The binder covers a patch of strands and adjoining loops on a TRAM domain-containing protein from a viral metagenome. All structures here are modelled, and the effects on binding are estimates untested by experiment.

The target, possibly one domain of a longer protein: MKGDRIQVRAIRGKEGSIVSRLPDGKIVLFSKIDPLSANIKINDVVEGEIMYDTSKYIVLKPNTIISTTEPILLEGQLHLDADGSAFVNIEENSINEYRGAIEDGKKVRVEI

The starting binder, a nanobody: QVQLVESGGGSVQAGGSLRLSCAASGQTSSINVWGWFRQAPGKEREGVAALFYLLLNMYYADSVKGRFTVSLDNAKNTVYLQMNSLKPEDTALYYCAAAENYDDPALTPSSYAYWGQGTQVTVSA

Predicted structure:
Amino acid sequence: MKGDRIQVRAIRGKEGSIVSRLPDGKIVLFSKIDPLSANIKINDVVEGEIMYDTSKYIVLKPNTIISTTEPILLEGQLHLDADGSAFVNIEENSINEYRGAIEDGKKVRVEI
Amino acid sequence: QVQLVESGGGSVQAGGSLRLSCAASGQTSSINVWGWFRQAPGKEREGVAALFYLLLNMYYADSVKGRFTVSLDNAKNTVYLQMNSLKPEDTALYYCAAAENYDDPALTPSSYAYWGQGTQVTVSA
């Protein structure tokens, strides 16, 4: 709703743009007239106010960049078992670069 | 209630430049989309340029891309159309338009709620 304050995580959009998505998948665009929008980076958590709300997208005015994070990119081999299960065997060199930032048991999303 | 007043029209030779202005008054804080339209004698009104302010998205008719530039001075509630490399076929009555909302497309006259009276642009060969 226009005027509501929300928190979103910045993600990569088309052609290197920085956007977000609501839980229902609706696109969040950051207003370009606010200079804080130029400081938003991938994985930042942004608190802002809804300025424009349509059936296709919203436009958010950023008020605060709550956190700044970059994605940790790991490389490995995808293994597919005959029973339909899958896992990724992460290469040691890939994980060693980030060992201090990665905890055992951390939930992650794999993109192929 | 929004009122739009165009200015800057006139006569110019082909290859010349003009800058149109459109000043808005009234409940201007609700305007999110600005448009420029034109109508030549015997033709339908056509979209020329539009600006979605919050995203600074700019839209242009193919016939004017690279020659015309839309811009906004939000502090003055004034939208501009810089017209360079003018051609005789650009001769028309140019209208400013504004909307609170649009879903698409930005160059469709029915998407705009507020209209100016128009300013004449005449480009001689």
């Amino acid at each position: 709703m226009k005027g509501d304050r929300i928190q979103v995580r910045a993600i990569r959009g088309k052609e290197g743009s920085i956007v977000s998505r609501l839980p229902d998948g609706k696109i969040v665009l950051f207003s370009k007239i606010d200079p804080l929008s130029a400081n938003i980076k991938i994985n930042d958590v942004v608190e802002g106010e809804i300025m424009y709300d349509t059936s296709k997208y919203i436009v958010l005015k950023p008020n605060t960049i709550i956190s700044t994070t970059e994605p940790i990119l790991l490389e490995g081999q995808l293994h597919l078992d005959a029973d339909g299960s899958a896992f990724v065997n992460i290469e040691e060199n890939s994980i060693n670069e980030y060992r201090g930032a990665i905890e055992d048991g951390k939930k992650v999303r794999v993109e192929i | 209630q929004v009122q739009l007043v165009e200015s800057g029209g006139g006569s110019v030779q082909a290859g010349g430049s003009l800058r149109l202005s459109c000043a808005a008054s009234g409940q201007t804080s609700s305007i999110n989309v600005w448009g420029w339209f034109r109508q030549a004698p015997g033709k339908e009104r056509e979209g020329v340029a539009a600006l979605f302010y919050l995203l600074l998205n700019m839209y242009y008719a193919d016939s004017v891309k690279g020659r015309f530039t839309v811009s906004l001075d939000n502090a003055k509630n004034t939208v501009y159309l810089q017209m360079n490399s003018l051609k005789p076929e650009d001769t028309a009555l140019y209208y400013c338009a504004a909307a609170e909302n649009y879903d698409d497309p930005a160059l469709t006259p029915s998407s705009y709620a507020y209209w100016g009276q128009g300013t004449q642009v005449t480009v001689s060969a």

Numbering is sequential along each chain and follows no antibody scheme. Each design is built on the running best, initially the starting binder, and compared with it.

## Design 1

Problem: Does the binder bind the target better with Tyr102Pro?

Solution: No, it is predicted to bind worse. In CDR3, Tyr102 hydrogen-bonds through its backbone to target Tyr52. The variant has no reliable pose, perhaps because proline constrains that backbone and removes its amide hydrogen.

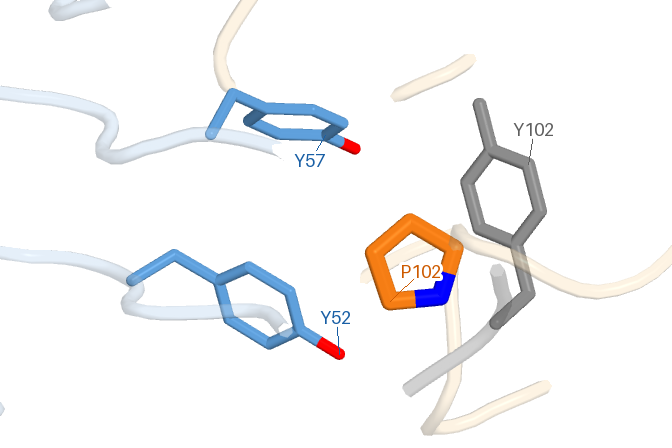
Tyr102Pro beside target Tyr52 and Tyr57, with the old side chain gray, the new one orange and target residues blue. Each close-up shows one of several predicted models, with close polar atoms joined by dashes; the discussion ignores those that don't recur across predictions.

## Design 2

Problem: Is Asn32Ala/Glu100Lys/Asp103Ser likely to strengthen, weaken or preserve binding?

Solution: It weakens binding, by this estimate. In CDR1, Asn32 rests against target Tyr52, which Glu100 only grazes, while Asp103 brushes target Thr54 and Ser55. The variant's placement is uncertain, and no single edit can be blamed.

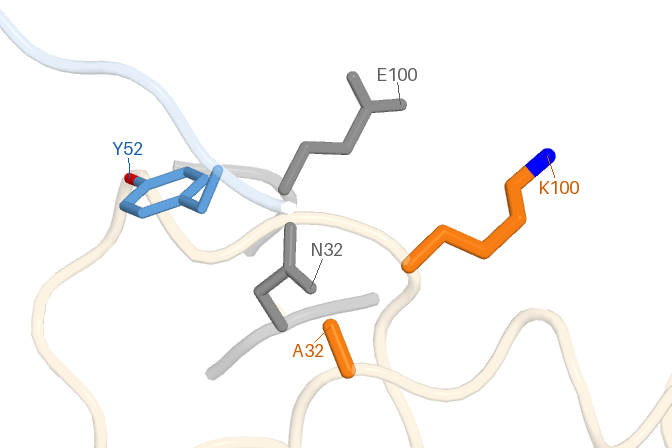
Asn32Ala/Glu100Lys near target Tyr52.

## Design 3

Problem: Does Phe52Tyr/Tyr53Asn reduce affinity for the target?

Solution: Yes, predicted affinity falls sharply. In CDR2, Phe52 lies against target Tyr52 and Tyr57, and Tyr53 against target Ile33. No dependable pose emerges, possibly because both edits make hydrophobic contacts more polar.

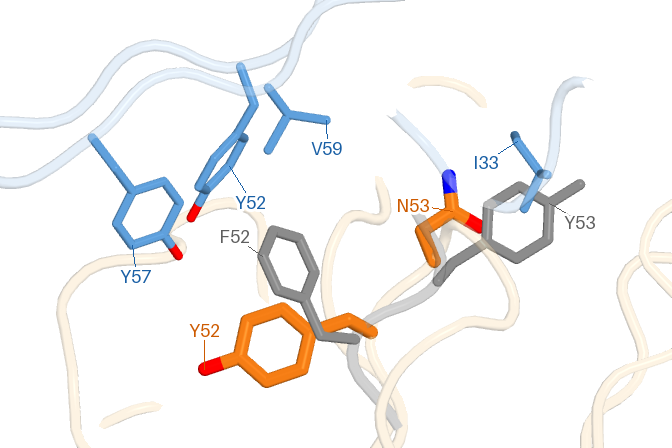
Phe52Tyr/Tyr53Asn laid onto the earlier pose, with target Ile33, Tyr52 and Tyr57.

## Design 4

Problem: Is binding preserved, improved or reduced following Met58Thr/Glu100Phe/Tyr102Ser?

Solution: Predicted binding improves, making this the running best. Binder position 58 still lacks steady contact, 100 still grazes target Tyr52, and 102 keeps its backbone bond to that residue. The gains appear next door, where Asn101 and Asp103 now hydrogen-bond to the backbones of target Asp53 and Ser55, respectively. Together, the edits may let CDR3 settle better.

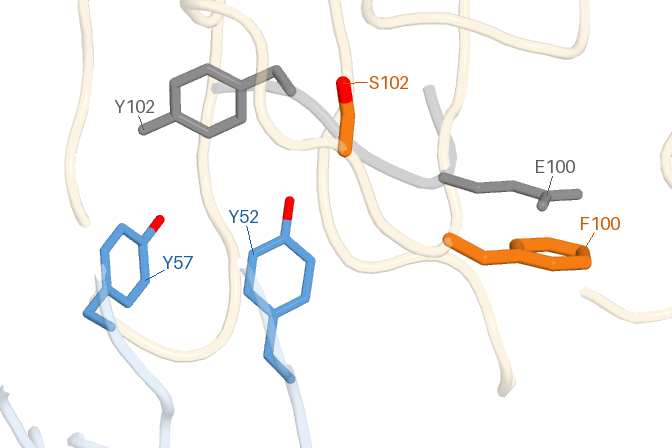
Glu100Phe/Tyr102Ser near target Tyr52 and Tyr57.

## Design 5

Problem: Would dropping Ala106Pro from the panel mean missing a better binder?

Solution: Yes, it is predicted to bind better and joins the running best. Neither residue touches the target steadily, so contacts do not explain the gain. Proline might stiffen CDR3 in a useful shape.

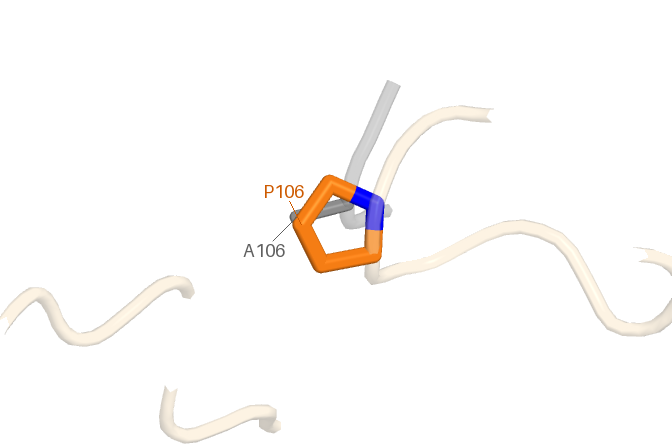
Ala106Pro, with no target residue close enough to draw.

## Design 6

Problem: Does Asp103Tyr make the binder bind better?

Solution: No, modelled binding is far worse. Asp103 sits against target Thr54 and Ser55, hydrogen-bonding to the serine's backbone and side chain. The variant cannot be placed reliably, suggesting that a bulky ring cannot replace the compact carboxylate at this polar loop.

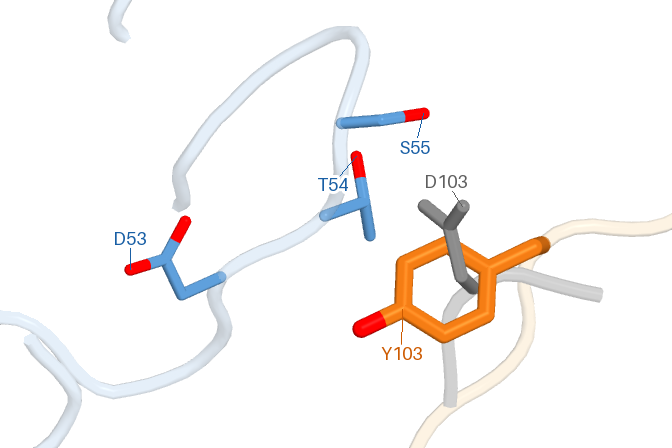
Asp103Tyr beside target Asp53, Thr54 and Ser55.

## Design 7

Problem: What is the best estimate of how Phe52Tyr/Asn101Phe affects binding?

Solution: It weakens binding greatly, by this estimate, and leaves the pose unresolved. Phe101 lacks the amide that bonds Asn101 to the backbone of target Asp53, while binder position 52 gains a hydroxyl where it meets target Tyr52 and Tyr57. Either could hurt.

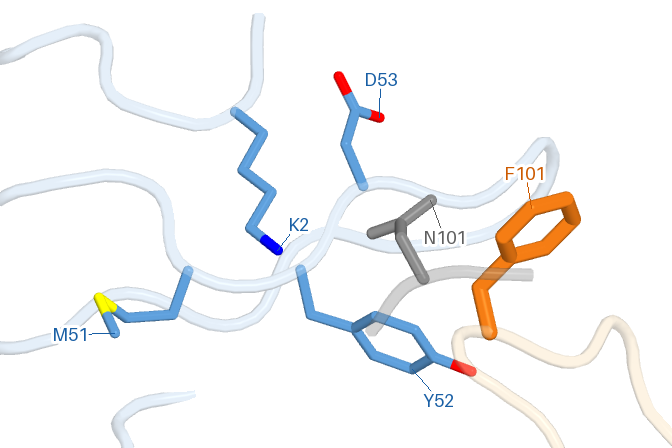
Asn101Phe with target Lys2, Met51, Tyr52 and Asp53.

## Design 8

Problem: Does Phe52Ile/Leu54Phe/Asp103Ser lower affinity?

Solution: Yes, computed affinity drops steeply, with no trustworthy pose. In CDR2, Leu54 nestles among target Ile33, Met51, Tyr52 and Val59, its backbone bonding to target Ser31 and Lys32. Phenylalanine may crowd this spot, though losing the binder's Phe52 ring or Asp103 carboxylate could also matter.

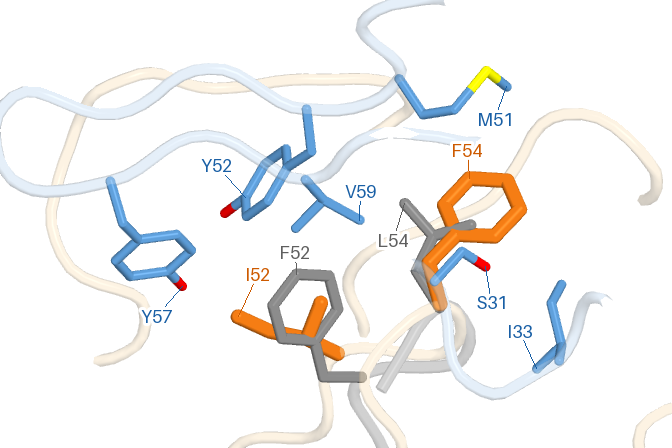
Phe52Ile/Leu54Phe among target Ile33, Met51, Tyr52, Tyr57 and Val59.

## Design 9

Problem: Does Leu55Tyr/Asp103Ser leave binding preserved, improved or reduced?

Solution: Predicted binding is greatly reduced, and the pose changes. In CDR2, Leu55 meets target Leu29 and Val59; Tyr55 instead lies against target Ile11, Arg21 and Glu97, hydrogen-bonding to Glu97 and the Arg9 backbone. Ser103 has no lasting contact. The new interactions apparently fail to make up for the old.

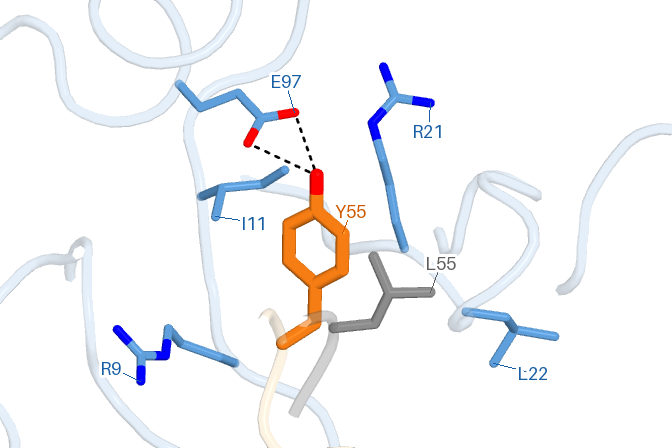
Leu55Tyr with target Arg9, Ile11, Arg21 and Glu97, the old binder laid onto the new pose.

## Design 10

Problem: If Phe100Asp is left out, is a better binder missed?

Solution: No, predicted binding is about the same, so Phe100 stays. It skims target Lys2 and Tyr52, whereas Asp100 forms a salt bridge with that lysine. The cost of stripping water from the charges may cancel the benefit.

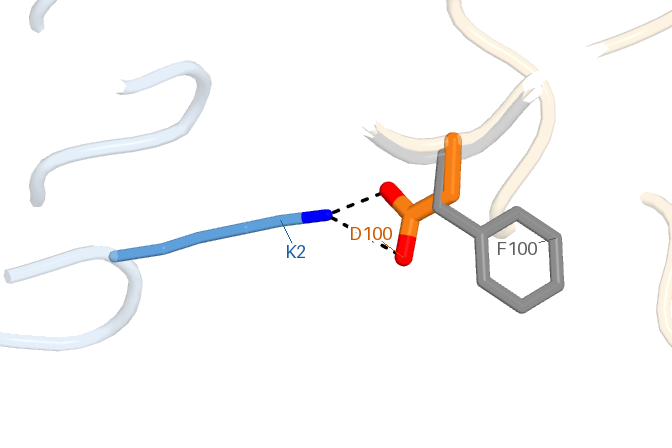
Phe100Asp beside target Lys2.

## Design 11

Problem: Is binding better with Tyr53Trp/Asn101Arg?

Solution: No, it is predicted to be far worse, and the binder's position is unclear. Both side chains grow, which may spoil the fit of position 53 on target Ile33 or the bond from 101 to the backbone of target Asp53.

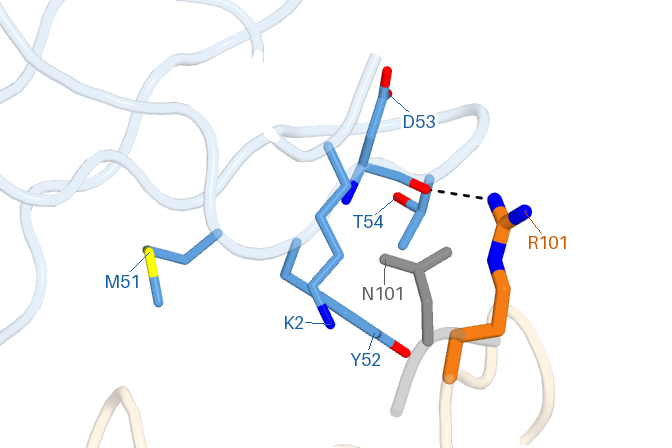
Asn101Arg near target Lys2, Tyr52 and Asp53.

## Design 12

Problem: Would Phe52Met/Leu55Ala strengthen, weaken or preserve binding?

Solution: It weakens binding severely, by this estimate, and no convincing pose results. A flexible chain replaces the ring against target Tyr52 and Tyr57, and alanine probably cannot reach target Leu29 and Val59 as Leu55 does.

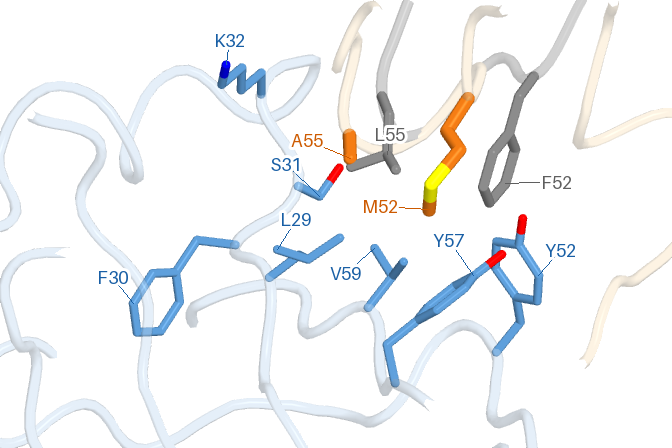
Phe52Met/Leu55Ala with target Leu29, Tyr52, Tyr57 and Val59.

## Design 13

Problem: Does affinity decrease with Phe52Ile/Phe100Tyr?

Solution: Yes, predicted affinity decreases greatly. Where Phe52 presses on target Tyr52 and Tyr57, Ile52 only brushes the latter, and Tyr100 remains peripheral. Binder Leu55 gains contact with target Tyr57, but Asp103 loses its packing against target Ser55 and its bond to that side chain. The losses seem to dominate.

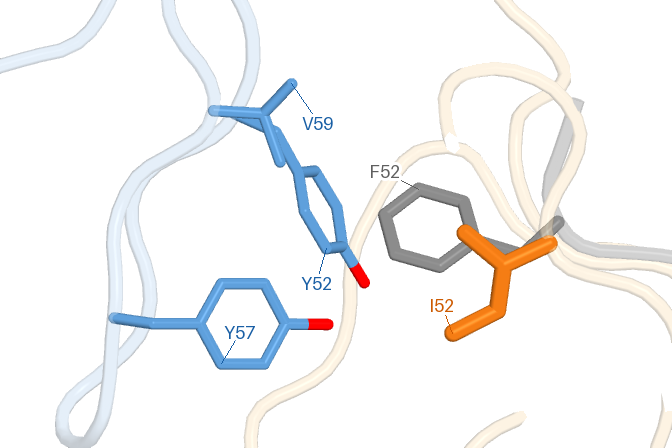
Phe52Ile beside target Tyr52, Tyr57 and Val59.

## Design 14

Problem: Following Phe100Tyr/Ser102Tyr, is binding preserved, improved or reduced?

Solution: Modelled binding is much reduced, with no settled pose. Phe100 makes only light contact, and Ser102 bonds to target Tyr52 through its backbone, as the starting Tyr102 does. Restoring that bulk might disturb the neighboring CDR3 bonds, but the edits are not separated.

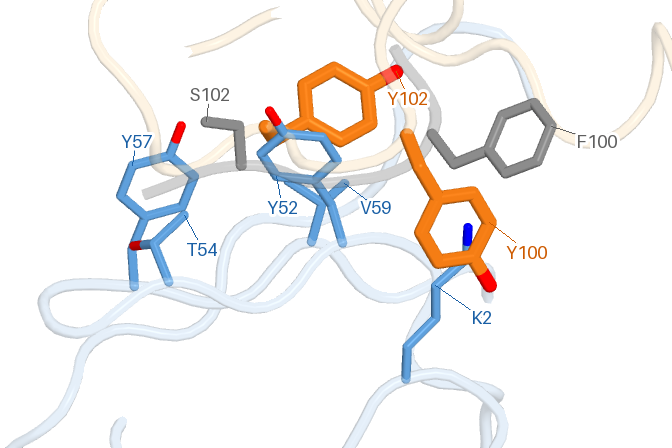
Phe100Tyr/Ser102Tyr laid onto the earlier pose, with target Lys2, Tyr52 and Tyr57.

## Design 15

Problem: Would skipping Val33Leu/Phe52Leu mean overlooking a better binder?

Solution: Yes, predicted binding improves, and this becomes the running best. In CDR1, Leu33 touches target Tyr52 more lightly than Val33 does. Leu52 stays against that tyrosine but gives up target Tyr57. These lighter contacts do not explain the gain, and neither edit earns sole credit.

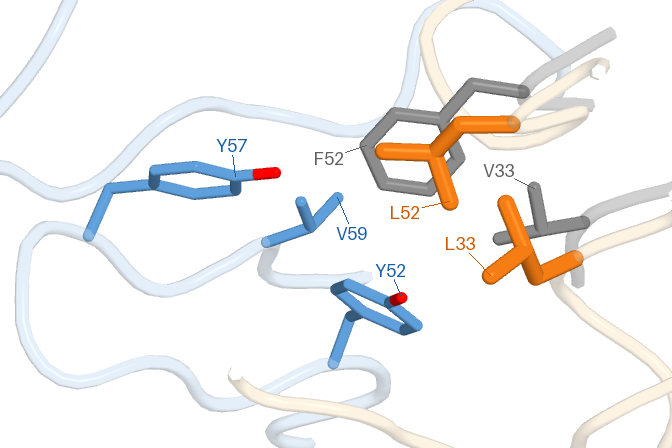
Val33Leu/Phe52Leu near target Tyr52, Tyr57 and Val59.

## Design 16

Problem: Does the binder bind better with Asn101Asp/Ser102Pro/Ala113Asp?

Solution: No, computed binding is far worse, and the pose is uncertain. Aspartate lacks the side-chain donor that Asn101 offers the backbone of target Asp53, and proline may disrupt the backbone bond from Ser102 to target Tyr52. Ala113, later in CDR3, has no steady contact to lose.

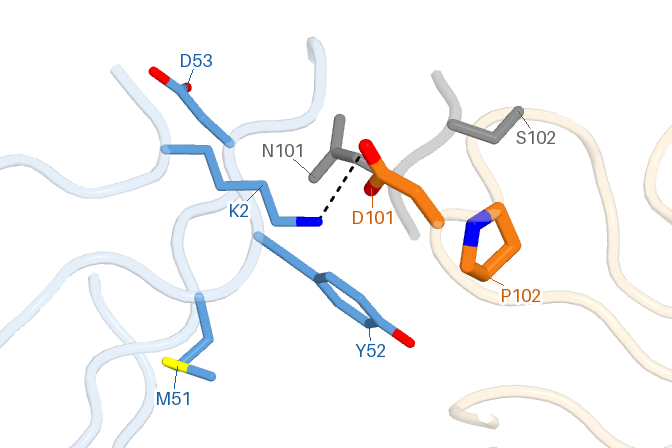
Asn101Asp/Ser102Pro with target Lys2, Tyr52 and Asp53.

## Design 17

Problem: What effect on binding should be expected from Leu52Arg?

Solution: Binding weakens greatly, by this estimate. Leu52 rests on target Tyr52, whereas the arginine variant finds no reliable placement. A long, charged side chain probably suits this hydrophobic contact poorly.

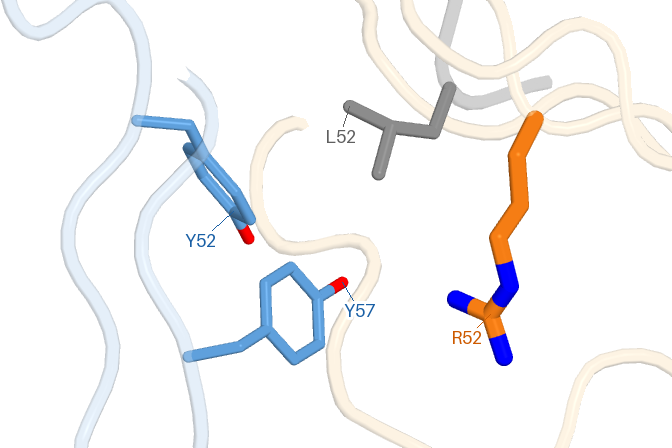
Leu52Arg beside target Tyr52 and Tyr57.

## Design 18

Problem: Does Leu52Trp/Tyr53Ile/Asn101Arg reduce affinity?

Solution: Yes, predicted affinity falls a long way, and no clear pose emerges. Trp52 may crowd target Tyr52, Ile53 removes the ring against target Ile33, and Arg101 puts positive charge where Asn101 touches target Lys2. Any of these could contribute.

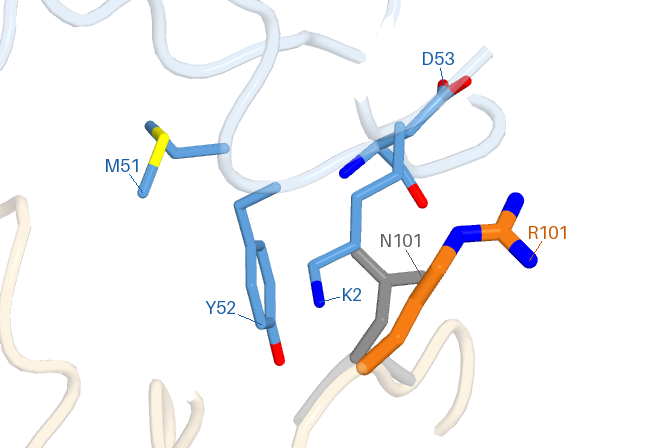
Asn101Arg laid onto the earlier pose, with target Lys2, Tyr52 and Asp53.

## What the target wants

Design 15 is the best overall and is predicted to bind far better than the start, with a confidently modelled interface. It carries Val33Leu/Phe52Leu/Met58Thr/Glu100Phe/Tyr102Ser/Ala106Pro.

Its sequence: QVQLVESGGGSVQAGGSLRLSCAASGQTSSINLWGWFRQAPGKEREGVAALLYLLLNTYYADSVKGRFTVSLDNAKNTVYLQMNSLKPEDTALYYCAAAFNSDDPPLTPSSYAYWGQGTQVTVSA

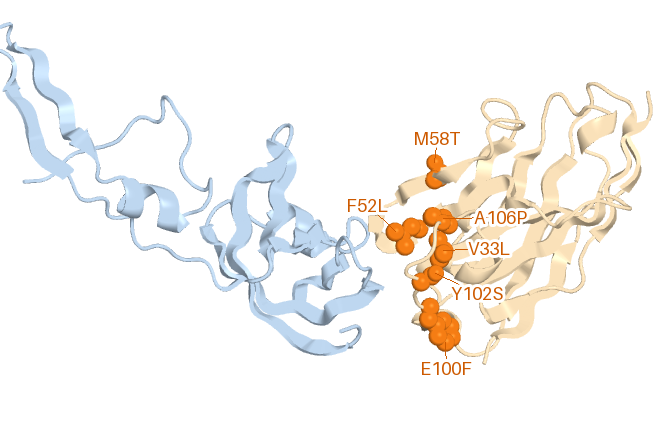
The final complex, target pale blue and binder pale orange, with side chains that differ from the start as orange spheres.

The predictions favor a hydrophobic CDR2. Binder Leu52 covers target Tyr52, Tyr53 and Leu56 meet target Ile33, and Leu55 reaches target Leu29 and Val59, while Leu54 combines packing with backbone hydrogen bonds. From CDR1, Asn32 also rests on target Tyr52 and bonds to the backbone of target Met51.

In CDR3, they favor compact polar residues, with Asn101, Ser102 and Asp103 hydrogen-bonding along the target from Tyr52 to Ser55. Binder position 100 accepts phenylalanine or aspartate, and proline helps at 106, away from the contacts.

Single edits argue against arginine at binder position 52, proline at 102 and tyrosine at 103. The predictions also discourage replacing Tyr53, Leu54, Leu55 or Asn101, though that evidence comes only from combined edits.